The target was an SH3 domain-containing bacterial dipeptidyl-peptidase protein from Sphingomonas, possibly just one domain of it. The site combined strands bearing leucines and alanines with loops bearing glycines and charged residues.

Target sequence: MIPTGGRPSGSSPTPIAEAPAGGFPLAGPSTHPDPRTHAYRQDLADIALAGTVIASHYAEPLQCHVARAAALKAGPSAESETLAELEPGASIRILDRSRGWVWGYAGGLVGYVSAAAVGA

The binder was a nanobody, with this starting sequence: QVQLQESGGGLEQAGDSLRLSCAASGLTSSLKAAGWFRQAPGKEREFVAYIHLRDGDTYYTNSVKGRFTISRDNAKNTVYLQMNSLKPEDTAVYYCARSDYKIKPDILAGYEYWGQGTQVTVSS

Here is the predicted structure of the unmutated complex.
């Protein structure tokens, strides 16, 4: 199953998600990283999260660029919340492409980008 | 890598003005967004102001609208927060933040780069 080795101490490098002193909720016996900043879901997770989260598969994010202006969306739907606007040439790192969307990172945020806006 | 340094904090009286600066150094050519956040003792860090570095579009939290102005000097890679009509409720550590992306202004996780903070104290 998932390796039982060490706990990920660096689940979030930025201090904004955690108060340094008295850190909740990551001080407890088990933690679930924030899925808005750590790419994981039941079927697929970032390989860097192996040992932290359980998923059916793990993948290395692939570096890509958007070919035209697009939104980073909270879900795989044009009606979902827009988290960021991506200009042509913006860097993203993707783990999955299906049903018209890519899923991965834009900077520190996890989200969906229309596959039509990402090059082949 | 981008490094941010805040300056200009201090002790002021209510009604006074103060100007904070945030200088960016390093690989700054990709930066798209800048924000100011603040954290009062015992409270969570909260959004104050945002500017898009290319378009100049700005956004503010309601409690500072009309009193605070965010601005930029792209030639100096510096962002400012002009704070007028200060109130004791503005007392906090102020942090500047930057992103390589045009992020939604109030999402803390969207900012990749953060300064160390500068203290602003407003006495009544």
């Amino acid at each position: 199953m998932i390796p039982t080795g060490g706990r990920p101490s660096g689940s979030s490098p930025t201090p904004i998600a955690e108060a340094p002193a008295g850190g909740f909720p990551l001080a407890g016996p088990s933690t679930h990283p924030d899925p808005r900043t750590h790419a994981y879901r039941q079927d697929l997770a970032d390989i860097a999260l192996a040992g932290t989260v359980i998923a059916s598969h793990y993948a290395e994010p692939l570096q890509c660029h958007v070919a035209r202006a697009a939104a980073l969306k909270a879900g795989p739907s044009a009606e979902s919340e827009t988290l960021a606007e991506l200009e042509p040439g913006a860097s993203i790192r993707i783990l999955d492409r299906s049903r018209g969307w890519v899923w991965g990172y834009a900077g520190g945020l996890v989200g969906y980008v229309s596959a039509a806006a990402v090059g082949a | 890598q981008v490094q941010l340094q805040e300056s200009g904090g201090g002790l002021e009286q209510a009604g006074d003005s103060l100007r904070l600066s945030c200088a960016a150094s390093g690989l700054t050519s990709s930066l798209k967004a800048a924000g100011w956040f603040r954290q009062a003792p015992g409270k969570e860090r909260e959004f104050v102001a945002y500017i898009h570095l290319r378009d100049g579009d700005t956004y503010y939290t309601n409690s500072v609208k009309g009193r605070f102005t965010i601005s930029r000097d792209n030639a100096k890679n510096t962002v400012y927060l002009q704070m007028n009509s200060l109130k004791p409720e503005d007392t906090a550590v102020y942090y500047c933040a930057r992103s390589d992306y045009k992020i939604k202004p109030d999402i803390l996780a969207g900012y990749e780069y953060w300064g160390q903070g500068t203290q602003v104290t407003v006495s009544s």

Numbering ran sequentially along each chain, without an antibody scheme. All structures and binding outcomes here were computed, not measured.

Initially, CDR3 made most of the contacts, through Y101, K102, K104 and E112, while K32 in CDR1 rested against target E87.

Trial 1 applied Y101F/K104A, and predicted binding was greatly reduced. Binder Y101 had packed against target L86, A106 and G107 and hydrogen-bonded to the S91 and G107 backbone. Binder K104 had formed a salt bridge with target E81 and a backbone hydrogen bond with L83. Hydroxyl and charge disappeared together, and no reliable pose emerged.

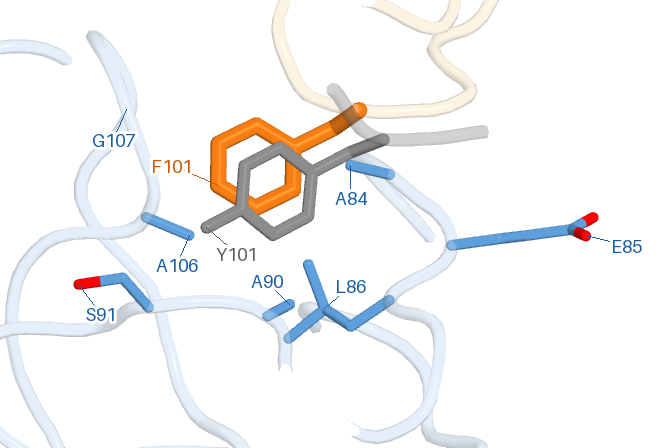
Y101F near target L86, S91 and G107, with the old side chain gray, the new one orange and target residues blue. Here and below, any dashes link polar atoms that lie close in one sampled model; the description keeps to bonds found in a majority of the models.

In trial 2, the I107V/L108I variant was predicted to bind far less tightly than the working design. Binder I107 had grazed target L83 and L109, while binder L108 had no lasting contact. The variant could not be placed confidently, which such light contacts did not explain.

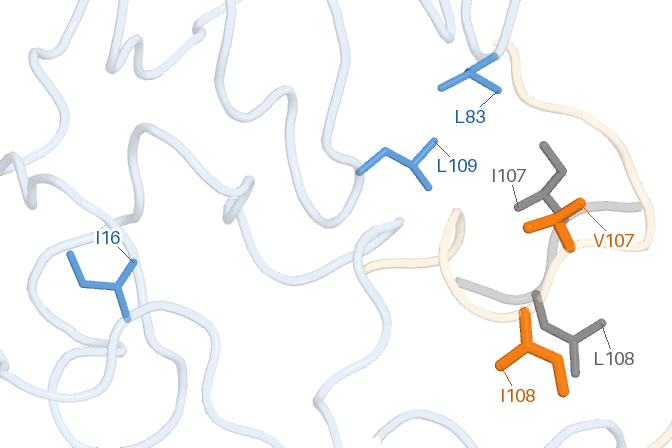
I107V/L108I near target I16, L83 and L109.

With I107V/G110R in trial 3, the complex was expected to form far less readily. Binder G110 had only brushed target L109, and no dependable pose remained. Arginine may have crowded that spot, though the shorter valine could also have been responsible.

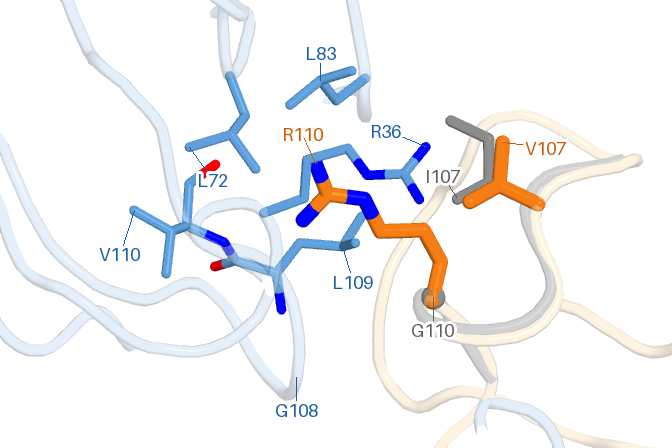
I107V/G110R laid onto the earlier pose, near target R36, L83 and L109.

Once Y101Q/I103K was made in trial 4, the modelled grip was much looser. Binder I103 had lightly touched target L83, A84 and L109, and the pose became uncertain. Both mutations brought polar groups to largely nonpolar surface, plausibly shedding water without compensation.

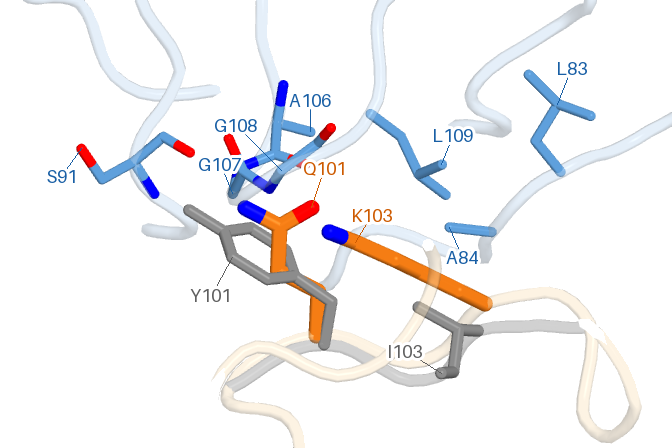
Y101Q/I103K laid onto the earlier pose, near target L83, A84 and A106.

For L108I/A109P in trial 5, predicted affinity improved greatly. Binder residue 108 still made no lasting contact. Binder A109 had skimmed target T37, G108 and L109, whereas proline packed against R36 and T37. Its ring may have added contact while stiffening CDR3, although neither mutation was tested alone. The variant became the working design.

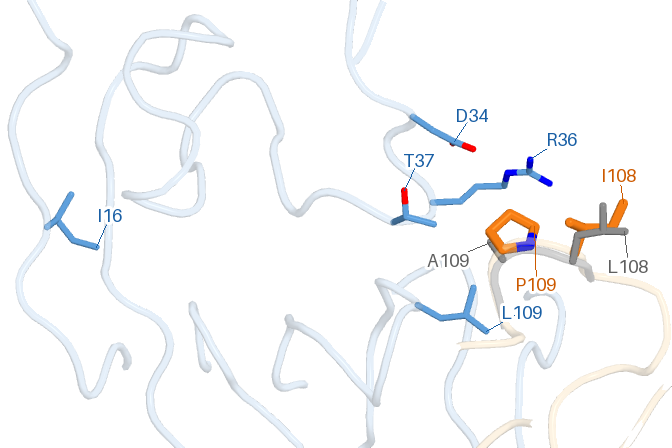
L108I/A109P near target R36, T37 and L109.

Trial 6 applied K102L/I103P, and predicted binding was enhanced. Binder L102 gave up the lysine's salt bridge to target E85, but kept the backbone hydrogen bond and packing there and also reached E87. Binder P103 grazed target L83 and A84, no longer L109. Elsewhere, binder Y101 gained target A90 and binder P109 lost target R36. Broader packing and a stiffer loop may have outweighed the lost charge pair. Both mutations were carried forward.

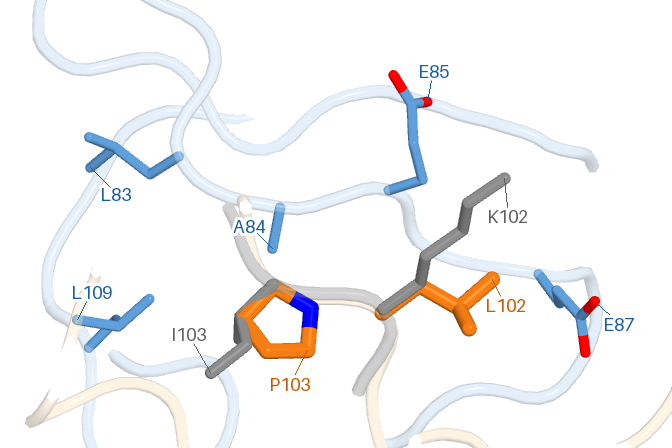
K102L/I103P near target L83, A84, E85 and E87.

In trial 7, the L102Q/G110P variant was computed to bind far less tightly than the working design. With no trustworthy pose, binder L102's contacts with target E85 and E87 had no clear replacement. Glutamine was more polar, and proline could have denied position 110 a backbone shape open to glycine.

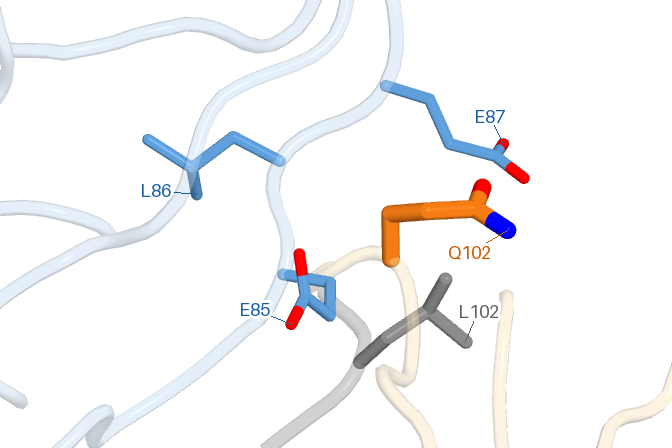
L102Q laid onto the earlier pose, near target E85, L86 and E87.

With P109A/G110Y in trial 8, the complex was predicted to form much less readily. The binder lost the proline that packed on target T37 and gained bulk where glycine had grazed target L109. The model settled on no pose, leaving either change a possible cause.

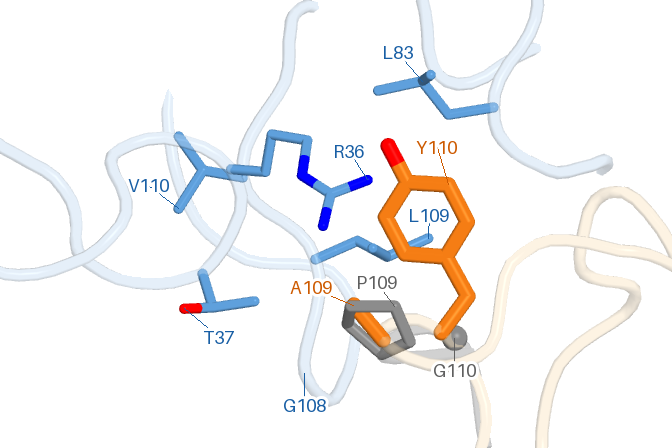
P109A/G110Y laid onto the earlier pose, near target R36, T37 and L109.

Once H52Q/I107F was made in trial 9, the expected grip was far looser. In CDR2, Q52 lost the histidine's faint contact with target E87. Binder F107 kept the isoleucine's packing on target L83 and L109 and added R36. These contacts did not account for so large a drop.

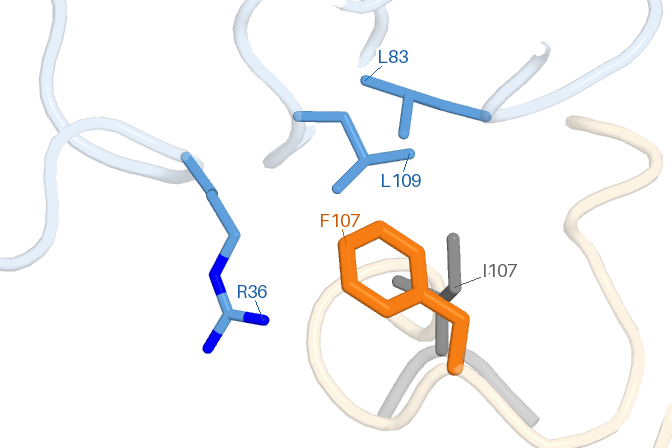
I107F near target R36, L83 and L109.

For L102F/P109E in trial 10, predicted affinity declined. Binder F102 reproduced the leucine's contacts. Binder E109 still packed on target T37 and formed a salt bridge with R36, but lay close to the like charge of D34. Repulsion, or the loss of proline's rigidity, may have outweighed the new pairing.

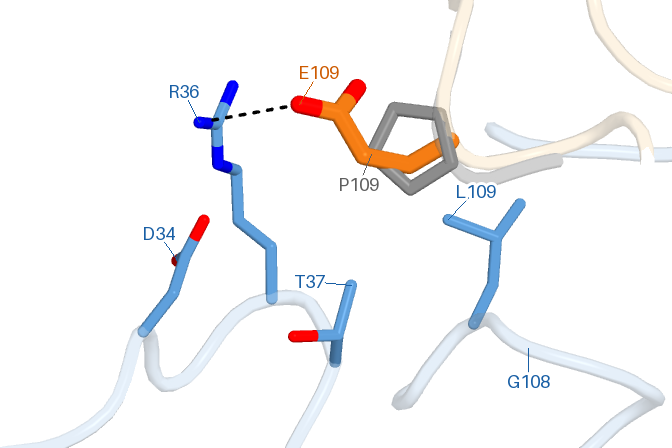
P109E near target D34, R36 and T37.

Trial 11 applied Y101W/K104P, and computed binding was sharply reduced, with no credible pose. Tryptophan may have been too large for the tyrosine's place against target L86 and A106. Proline, lacking both a charge and a backbone NH, was a poor match for the lysine's bonds to target E81 and L83.

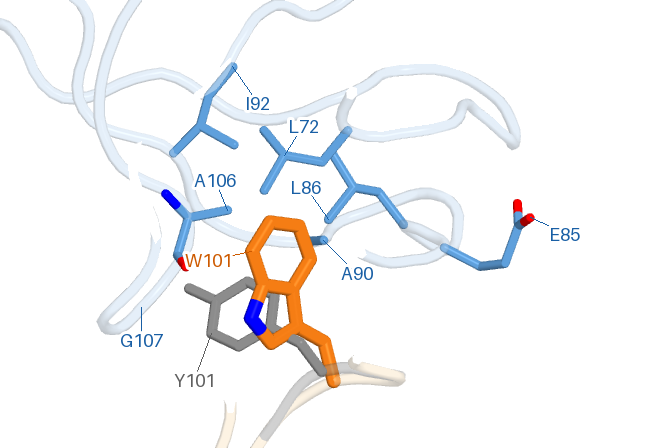
Y101W laid onto the earlier pose, near target L72, L86 and A106.

In trial 12, the L102M/P103E variant was predicted to bind much less tightly than the working design, and its placement was unresolved. Methionine was more flexible than the leucine against target E85 and E87. Glutamate replaced a rigid residue beside nonpolar target L83 and A84, where a charge was probably unwelcome.

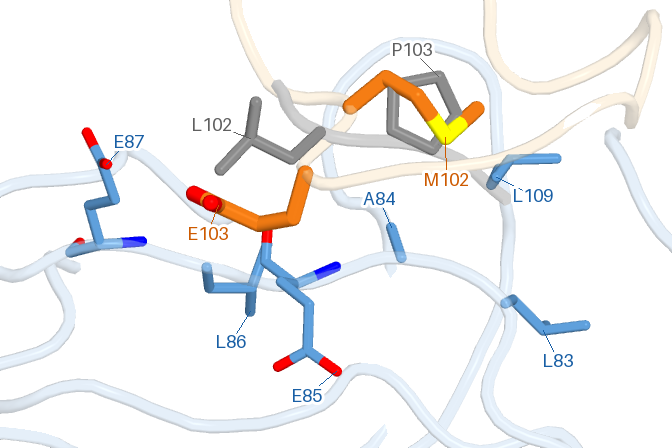
L102M/P103E laid onto the earlier pose, near target L83, A84, E85 and E87.

With R54K/Y101F in trial 13, the complex was expected to form less readily. In CDR2, K54 lost the arginine's salt bridge to target E87 despite keeping the charge. Binder F101 still packed on target L86, A106 and G107, but lost A90 and the tyrosine's hydrogen bonds. The two effects could not be separated.

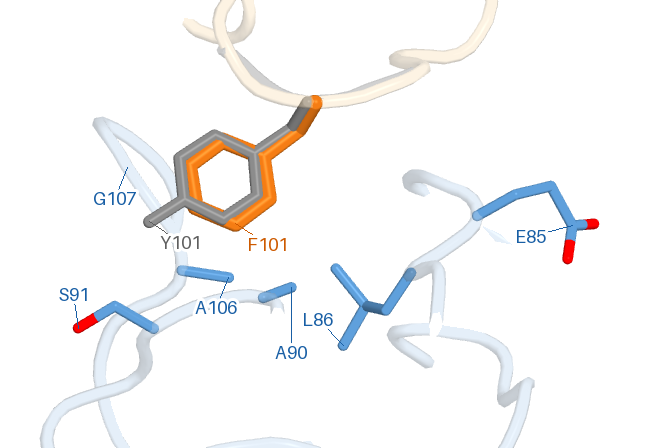
Y101F near target L86, A90, S91 and G107.

Once R54H/E112L was made in trial 14, the modelled grip was looser. Binder H54 also lost the salt bridge to target E87, while binder L112 grazed target G107 and G108 as glutamate had. Binder Y101 traded target L86, A90 and S91 for A84 and a hydrogen bond to the G108 backbone, and binder P109 regained target R36. The decline shared with trial 13 suggested that arginine's reach mattered.

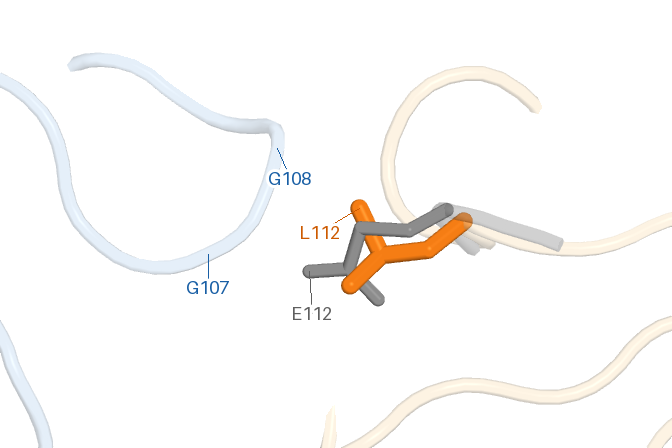
E112L near target G107 and G108.

For I107L/P109L in trial 15, predicted affinity held about steady. Binder L107 packed on target L83 and L109 as isoleucine had, and the binder's new leucine at 109 kept target T37 and added R36. Nonpolar replacements seemed tolerable here, but the working design stayed unchanged.

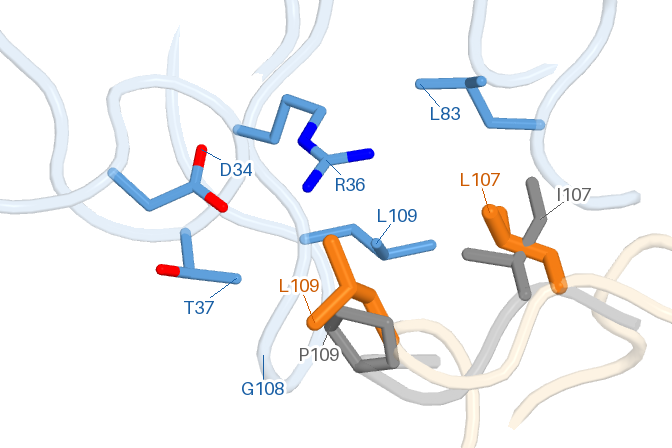
I107L/P109L near target R36, T37, L83 and L109.

Trial 16 applied P109T/G110S, and predicted binding was greatly reduced. No firm pose remained to show what replaced the binder's contacts with target T37 and L109. Even a small substitute for G110 accompanied a large loss, hinting at a backbone need for glycine, though the proline was lost too.

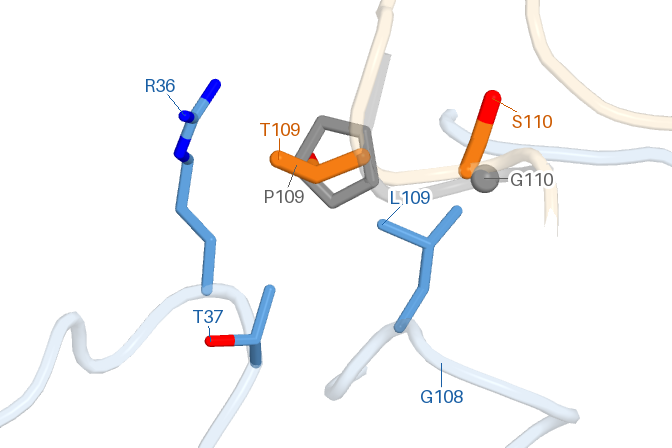
P109T/G110S laid onto the earlier pose, near target R36, T37 and L109.

In trial 17, the Y101I/I107L variant was predicted to bind more tightly than the working design. Binder I101 lost the tyrosine's hydrogen bonds and target A90, but kept L86, A106 and G107 and added A84. Binder L107 held its packing on target L83 and L109. Elsewhere, binder H52 hydrogen-bonded to target E87 as binder K32 left it, binder K104 packed on target L83, and binder P109 moved from target T37 to R36. A compact side chain at 101 may have let the loop settle better, though its effect was not isolated. Both mutations were kept.

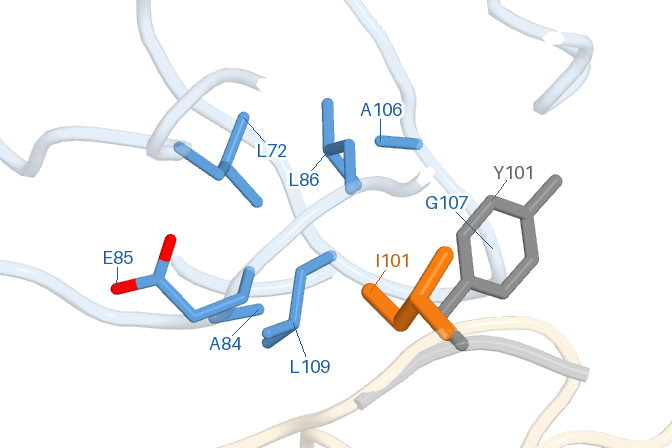
Y101I near target L72, A84, L86 and A106.

The best design overall thus carried Y101I/K102L/I103P/I107L/L108I/A109P. It was predicted to bind far better than the start, with a confidently modelled interface.

Final sequence: QVQLQESGGGLEQAGDSLRLSCAASGLTSSLKAAGWFRQAPGKEREFVAYIHLRDGDTYYTNSVKGRFTISRDNAKNTVYLQMNSLKPEDTAVYYCARSDILPKPDLIPGYEYWGQGTQVTVSS

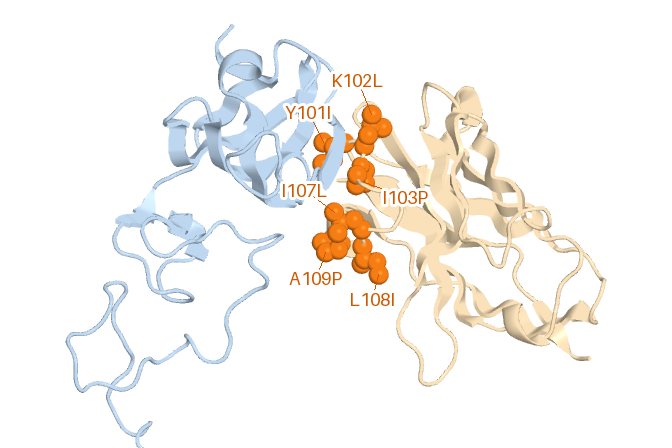
The final complex, with the target pale blue, the binder pale orange and side chains that differ from the start as orange spheres.

The predictions favored a CDR3 that hydrogen-bonded backbone to backbone with target L83 and E85, through binder positions 104 and 102, and covered the nearby nonpolar surface. That meant isoleucine at binder 101 against target A84, L86, A106 and G107, leucine at 102 against target E85 and E87, and leucine or isoleucine at 107 against target L83 and L109. Proline suited binder 103, and proline or leucine suited binder 109 beside target R36.

Around that core, the predictions favored binder K104 pairing with target E81, binder R54 and H52 engaging target E87, and binder E112 hydrogen-bonding to the target G108 backbone. Binder D55 remained near the like charge of target E87, an untested possible weakness.

Designs fared worse with charges at binder 103, glutamate at 109, glutamine, phenylalanine or tryptophan at 101, valine or phenylalanine at 107, or any replacement of R54, K104 or G110. Because every mutation came with a partner, these were patterns to avoid rather than individually established causes.